# An antibody Fv on the helical face of a DRTGG domain

The surface covered by this binder was mostly helical, with exposed hydrophobic side chains, an arginine among them, and an acidic stretch alongside. It belongs to a bacterial DRTGG domain-containing protein, of which the sequence below may be a single domain.

Target: MKLSHIREILKAEVLVGKEKLDSFVVTGTASDLMSDMLRGPTSGSVLLTGLNNIQVIRTSVISGVTAVVLVRNKKPTEEMISHAAEHDLPLLSTPYTMYSACGRLYREGLRGVEKTQSRAQGTNKG

Starting Fv: VH: QVQLVQSGAEVKKPGASVKVSCKAFGYEFLRYSIHWVRQAPGQGLEWVGWISFGLGLTNYAQKFQGRVTMTRDTSISTAYMELSRLRSDDTAVYYCARESRGGIGLAIWGQGTMVTVSS VL: DIQMTQSPSSVSASVGDRVTIACRASESIELFLNWYQQRPGKAPQLLIYAASRLHSGVPSRFSGSGSGTDFTLTINSLQPEDFATYYCQQSYNYPYTFGGGTKLEIK

Predicted structure:
């Protein structure tokens, strides 16, 4: 799913990274606990969060998140905007609540980060 | 090669000010924030604060608030830390350090600047 | 402020040994814990960030674990160049704070 499509679905304001709206998002994830993001397979995902602090940006960059969407029309701090721009991380804000935003994206076919049962070994063999 | 090069050692009297420079090489200066960390002789590490290079945003540890000023000159890729009203317990090596990608750890460190405060 | 407590304050070990250093935060810092190595007369160097992620170029004998308040740095098969002081540091909330350090001495 393109980030521009996510923007349309979520009626989101683009706060950082307008030039990256053609980026492809593989999965969706939502969390207010950043340790979950650091542990989970969140590479290539869009993160929906109610947190409004710098740790959202730092965690997203390390975890390989493609974009961050703040819920409930939250406005990021100047620190968040600066760090998101420094790391080329798109940052958006949606009027929707977390459950509503997740449901709207899931309905349009964006799935979660859950591992599939088809990986019996859980390792890559080259 | 990515590196941070700091200004030389300083000897100051109590009540004076010191300004330490930190020049960045080999990376996009505006992409990363600079932190300042000090170490008194024989002691551990103490965070002083940081400055973002994009907007010049700063955050200082409370014990330095009102005495420390962090600035940058983006045209020469240089960060500065100025500490005023020096006292003998400000004697330390002052390091600048650049954030890792993502900003969770401090990946690149300057060589340190010894500041000695003595009468 | 979040206090970081390291133990032990010093440890003596031989080349080839496994060494474990503990770090405890006064409140949860999730996974926002970093480890640094400082050799005598040198600036600190990043070893591990985000509790368990190995910084580029750091040998695989170094590993980190833990979450919340309790964290561990492990050095497997200690080498002569590992003689240094090790610091933990939280980057969860301002001011960022360091542990008191652990001096590793080689017998």
């Amino acid at each position: 799913m393109k980030l521009s499509h996510i923007r349309e679905i979520l009626k989101a304001e683009v706060l950082v990274g307008k030039e990256k709206l053609d980026s492809f998002v593989v999965t969706g994830t939502a969390s207010d606990l950043m340790s979950d993001m650091l542990r989970g397979p969140t590479s290539g995902s869009v993160l929906l969060t109610g947190l409004n602090n710098i740790q959202v940006i730092r965690t997203s960059v390390i975890s390989g998140v493609t974009a961050v969407v703040l819920v409930r029309n939250k406005k990021p701090t100047e620190e968040m905007i600066s760090h998101a721009a420094e790391h080329d991380l798109p940052l958006l804000s949606t009027p929707y609540t977390m459950y509503s935003a997740c449901g709207r994206l899931y309905r349009e076919g964006l799935r979660g980060v859950e591992k599939t049962q088809s990986r019996a070994q859980g390792t890559n063999k080259g | 090669q990515v590196q941070l090069v700091q200004s030389g050692a300083e000897v100051k009297k109590p009540g004076a000010s010191v300004k330490v420079s930190c020049k960045a090489f080999g990376y996009e200066f505006l992409r990363y924030s600079i932190h300042w960390v000090r170490q008194a002789p024989g002691q551990g590490l103490e965070w002083v604060g940081w400055i973002s290079f994009g907007l010049g945003l700063t955050n200082y540890a409370q014990k330095f608030q009102g005495r420390v000023t962090m600035t940058r000159d983006t045209s020469i890729s240089t960060a500065y830390m100025e500490l005023s009203r020096l006292r003998s317990d400000d004697t330390a090596v002052y390091y600048c350090a650049r954030e890792s990608r993502g900003g969770i750890g401090l990946a690149i460190w300057g060589q340190g600047t010894m500041v000695t405060v003595s009468s | 402020d979040i206090q970081m407590t390291q133990s032990p304050s010093s440890v003596s070990a031989s080349v080839g040994d496994r060494v474990t250093i503990a770090c405890r935060a006064s409140e949860s810092i999730e996974l926002f814990l970093n480890w640094y190595q400082q050799r005598p007369g040198k600036a600190p160097q990043l070893l591990i960030y985000a509790a368990s992620r190995l910084h580029s170029g750091v040998p695989s004998r170094f590993s980190g674990s833990g979450s919340g308040t309790d964290f561990t740095l492990t050095i497997n098969s200690l080498q002569p160049e590992d003689f240094a002081t090790y610091y933990c540091q939280q980057s969860y909330n301002y001011p960022y704070t360091f542990g008191g350090g652990t001096k590793l001495e080689i017998k």

All structures and binding effects here are a prediction model's estimates, and none was measured. Numbering runs sequentially along each chain rather than following an antibody scheme. Binder residues are marked VH or VL.

In the starting model, the VL loops lay against target Met34, Leu38, Gln55 and Ile62. CDR-H3 met target Arg58, Val61 and Ile62, while the other VH loops followed the acidic stretch from Glu78 to Asp88.

## CDR-H3 and CDR-L1 at the hydrophobic patch

The first variant, VH G103I + VL E30L, was predicted to bind far more tightly than the start. VL Glu30 had hydrogen-bonded to the backbone of target Met34 and Ser35, whereas leucine rested against target Leu38, a natural partner for a nonpolar side chain. VH Gly103 had made a backbone hydrogen bond to target Arg58, whereas isoleucine only grazed Val61 and His87.

The whole pose also shifted, bringing VH Tyr32 and Ser33 onto target Glu86. The gain could have come from either edit or from this rearrangement. Both edits were carried forward.

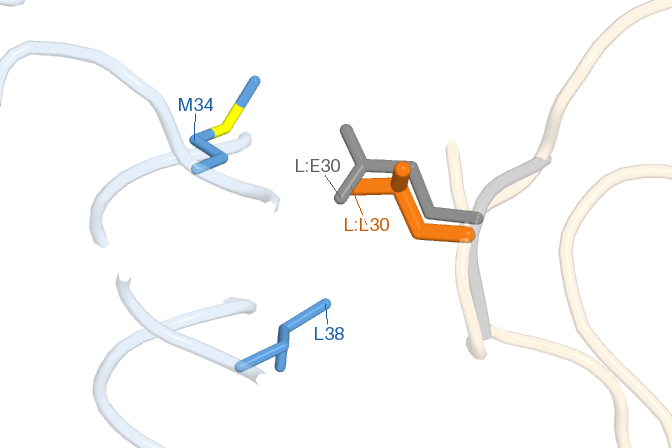
VL E30L near target Met34 and Leu38, with the old binder laid onto the new pose, the old side chain gray, the new one orange and target residues blue. Only one of the repeated predictions is pictured each time, with dashes for its possible hydrogen bonds; the description keeps to bonds found in a majority of the models.

For VL F32L, binding was expected to be stronger than that of the best design so far. Phenylalanine had touched target Arg58, Thr59 and Ile62. Leucine kept Arg58 and Ile62, and nearby VL Leu30 now reached target Met34. The smaller side chain may have let the loop settle more comfortably, even at the cost of a contact. This edit was kept too.

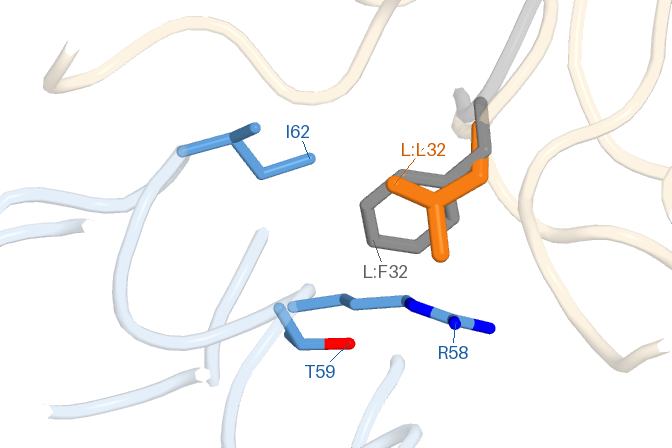
VL F32L beside target Arg58, Thr59 and Ile62.

Next came VH R101G + VL L32F, and the predicted outcome was a steep decline. VH Arg101 had lain against target His87 and formed a salt bridge with Asp88, while glycine merely brushed Glu86 and His87. VL Phe32 regained target Thr59, but VL Ala50 lost Ile62. Undoing the previous edit presumably explained part of the drop, and its size suggested that the arginine mattered as well. Neither edit was kept.

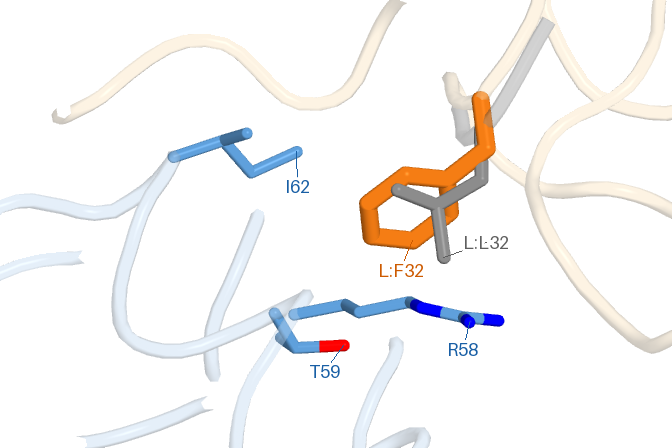
VL L32F beside target Arg58, Thr59 and Ile62.

Against the best design so far, VH S33G + VH I104L was modelled as binding more weakly. Glycine lacks the hydroxyl through which VH Ser33 could hydrogen-bond to target Glu86, and that bond disappeared. VH Leu104 touched the same target residues as isoleucine had: Arg58, Val61, Ile62 and His87. The lost bond was the more visible explanation, although leucine's different branching could also have hurt. The pair was dropped.

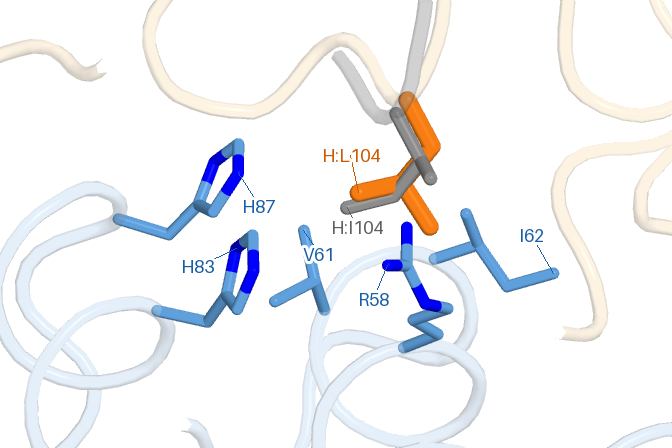
VH I104L among target Arg58, Val61, Ile62, His83 and His87.

## CDR-L3 at target Gln55 and Arg58

For VL S91Q + VL Y92E, binding was expected to be far weaker than that of the best design so far. The backbones of VL Ser91 and Tyr92 had hydrogen-bonded to target Arg58, and the tyrosine had also engaged Gln55. The variant could not be placed reliably on the target, so its contacts offered no explanation. Crowding by glutamine or the cost of burying glutamate's charge were possibilities only. Both edits were discarded.

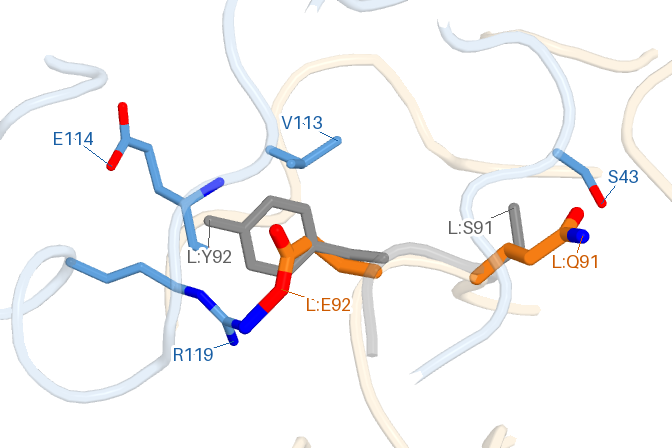
VL S91Q + VL Y92E, with the old binder laid onto the new pose and target Ser43, Val113, Glu114 and Arg119 drawn.

## The VH loops along the acidic stretch

The edit VH R31K brought essentially no change in predicted binding. Lysine preserved the salt bridge to target Asp88 but lost arginine's hydrogen bond to the Ala85 backbone, while VH Ser52 gained a bond to target Ser82. Either positive side chain seemed to serve beside the aspartate, and arginine stayed.

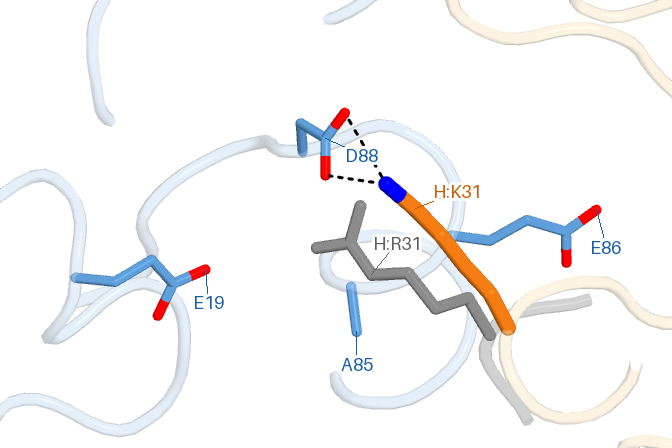
VH R31K near target Glu19, Ala85, Glu86 and Asp88.

VH R101K + VH I104V and the best design so far were predicted to bind about equally. VH Lys101 maintained the contact with target His87 and the salt bridge to Asp88, though it came near the like-charged target Lys20. The shorter VH Val104 lost target His87 but still covered Arg58, Val61 and Ile62. These conservative edits apparently preserved the useful chemistry, but they were not adopted.

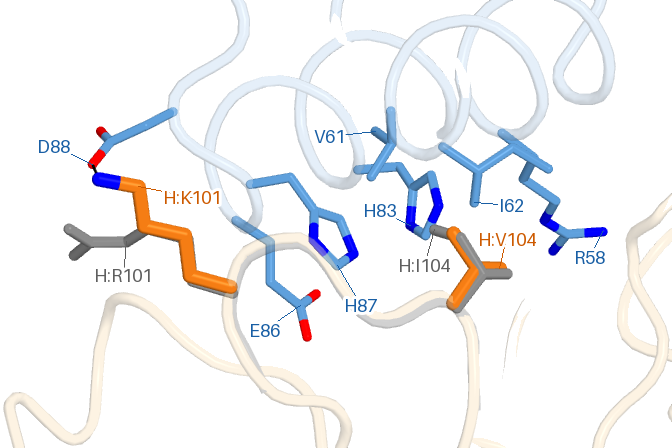
VH R101K + VH I104V with target Arg58, Val61, Ile62, His87 and Asp88.

For VH Y32R, computed binding was on par with the best design so far. Tyrosine had leaned on target Glu86, and arginine instead hydrogen-bonded to that residue's backbone. Elsewhere, VL Tyr96 lost touch with target Arg58. No salt bridge appeared, a reminder that placing a positive charge near an acid does not ensure that they pair. Tyrosine was retained.

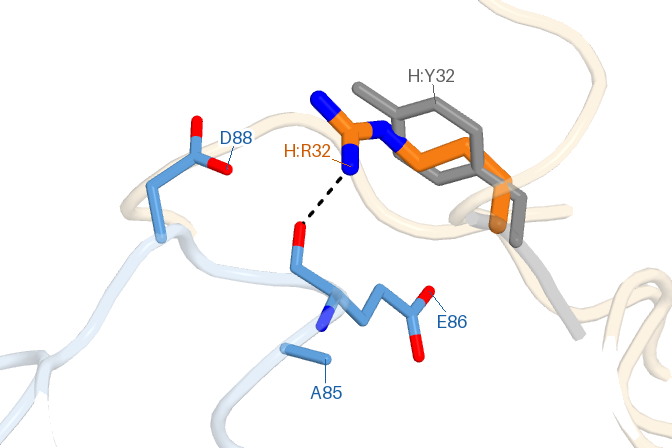
VH Y32R near target Ala85, Glu86 and Asp88.

The binder then received VH S52I + VH S100R, with no appreciable change predicted. VH Ile52 made fuller contact with target Ser82 than serine had, while VH position 100 still only skimmed target His87. VH Glu99 gained packing against that histidine, and VH Leu57 lost target Glu78. The gains and losses may have cancelled, and the pair was set aside.

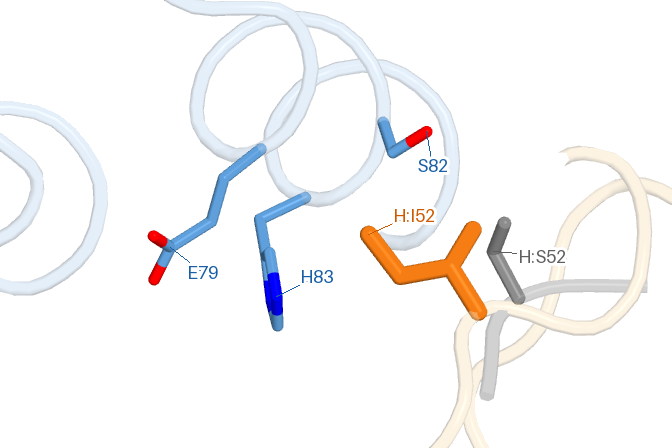
VH S52I near target Glu79, Ser82 and His83.

## CDR-L3, CDR-L1 and the loops around target His87

Compared with the best design so far, VL Y92L was modelled as binding about the same. Leucine still lay against target Gln55 and kept the backbone hydrogen bond to Arg58. Its backbone bond to Gln55 was lost, as were the contacts of VL Ser91 and Tyr96 with target Arg58. The aromatic ring therefore seemed dispensable, though tyrosine stayed.

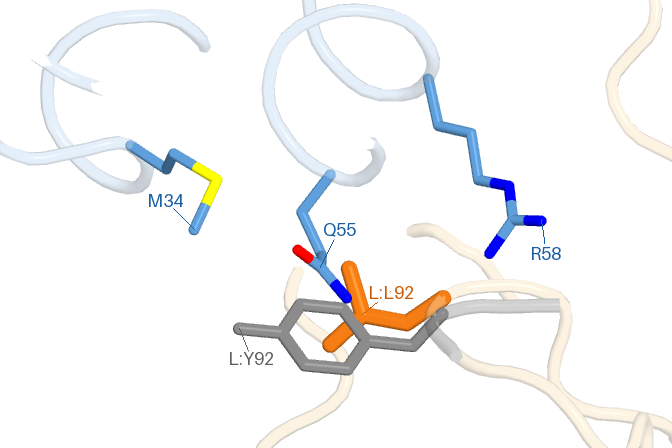
VL Y92L beside target Met34, Gln55 and Arg58.

For VH R101N + VL L30F, binding was expected to be weaker than that of the best design so far. VH Asn101 still touched target His87 and Asp88, but a neutral hydrogen bond replaced the salt bridge. VL Phe30 added target Ser35 to leucine's contacts with Met34 and Leu38. A preference for positive charge at VH 101 would fit the glycine, lysine and asparagine variants alike. Each carried a second edit, however, and here the bulkier ring could have contributed. Neither edit was kept.

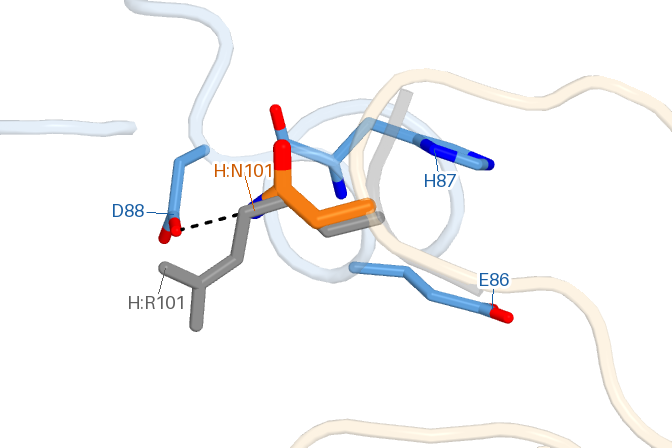
VH R101N beside target Glu86, His87 and Asp88.

Introducing VH Y32R + VH G102R left predicted binding about where it was. VH Arg32 touched target Glu86, as tyrosine had, and bonded to its backbone. VH Arg102 kept glycine's backbone bond to target His87, added packing against Val61 and His87, and hydrogen-bonded to the backbone of His87 and Asp88. Meanwhile, VH Arg101 lost its contact with that histidine. The cost of ordering and desolvating long side chains may have offset the new contacts, and the edits were not taken forward.

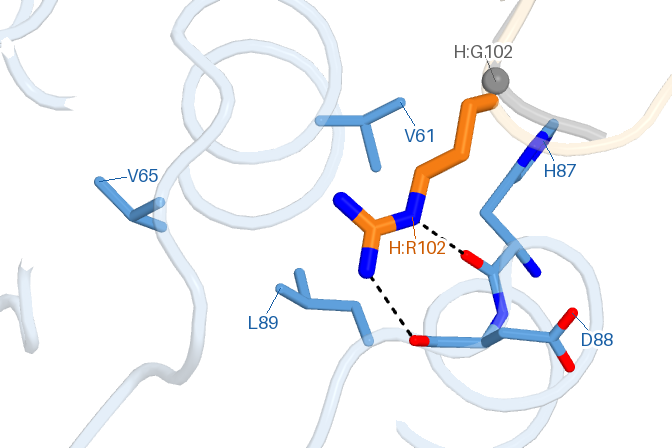
VH G102R among target Val61, Val65, His87, Asp88 and Leu89.

The VH I103F variant was predicted to bind far more weakly than the best design so far. Both side chains made only glancing contact with target His87, and VL Tyr96 even gained a hydrogen bond to target Arg58, so the contacts did not explain the loss. Perhaps the rigid ring disturbed the shape of CDR-H3 or its fit against VL. Isoleucine was retained.

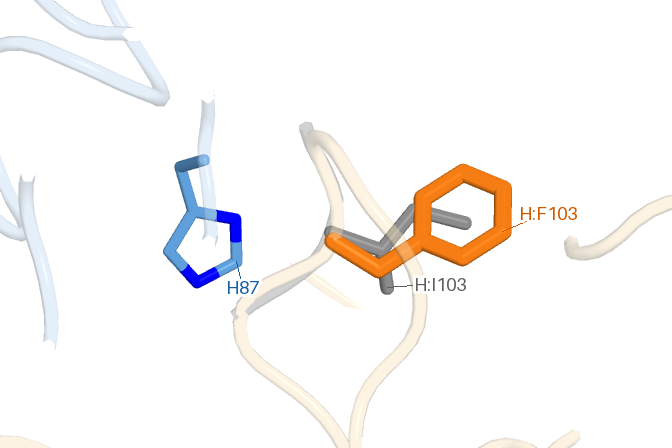
VH I103F near target His87.

For VH S100D + VL Y92F, expected binding was level with the best design so far. VH Asp100 made a backbone hydrogen bond to target His87, which serine had scarcely reached. VL Phe92 preserved tyrosine's contacts with target Gln55 and Arg58 and added Met34, suggesting that the hydroxyl contributed little. These edits were not adopted.

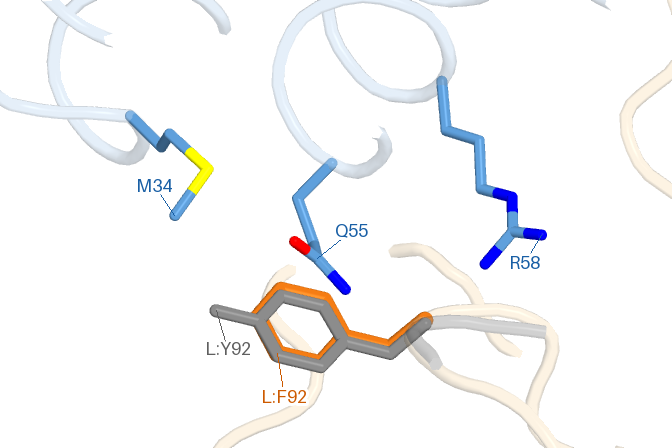
VL Y92F beside target Met34, Gln55 and Arg58.

## The interface as a whole

The best design overall was the second variant, carrying VH G103I + VL E30L + VL F32L. It was predicted to bind far more tightly than the start, and its interface was modelled with confidence.

Final Fv: VH: QVQLVQSGAEVKKPGASVKVSCKAFGYEFLRYSIHWVRQAPGQGLEWVGWISFGLGLTNYAQKFQGRVTMTRDTSISTAYMELSRLRSDDTAVYYCARESRGIIGLAIWGQGTMVTVSS VL: DIQMTQSPSSVSASVGDRVTIACRASESILLLLNWYQQRPGKAPQLLIYAASRLHSGVPSRFSGSGSGTDFTLTINSLQPEDFATYYCQQSYNYPYTFGGGTKLEIK

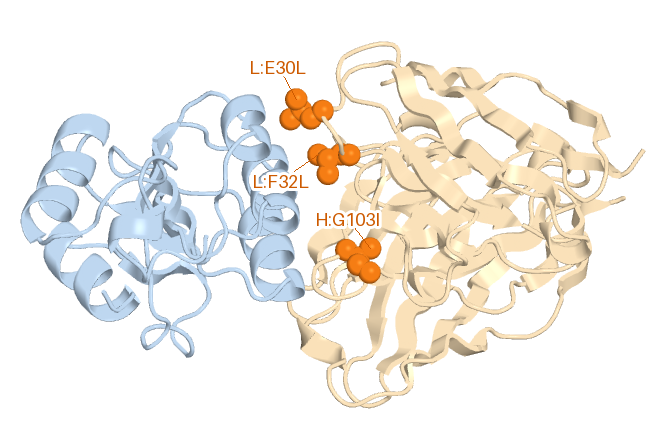
The final complex, with the target pale blue, the binder pale orange and side chains that differ from the start as orange spheres.

The predictions favored aliphatic side chains of moderate size over the target's hydrophobic patch: VL Leu30 against Met34 and Leu38, VL Leu32 against Arg58 and Ile62, and VH Ile104, or perhaps valine, against Val61 and Ile62. They also favored isoleucine at VH 103, despite its slight contact. The clearest evidence, from single edits, was to avoid phenylalanine at VL 32 and especially VH 103.

Along the acidic stretch, the favored designs placed arginine or lysine at VH 31 and VH 101 to pair with target Asp88, and serine at VH 33 to bond with Glu86. The evidence for VH 33 and VH 101 came only from paired edits, but it argued against glycine at either position and asparagine at the latter. Extra arginines nearby brought no predicted benefit.

At target Gln55 and Arg58, CDR-L3 relied partly on backbone hydrogen bonds, and VL 92 accepted tyrosine, phenylalanine or leucine. The predictions favored keeping such a side chain next to the small VL Ser91, and avoiding the combination of VL Gln91 and Glu92.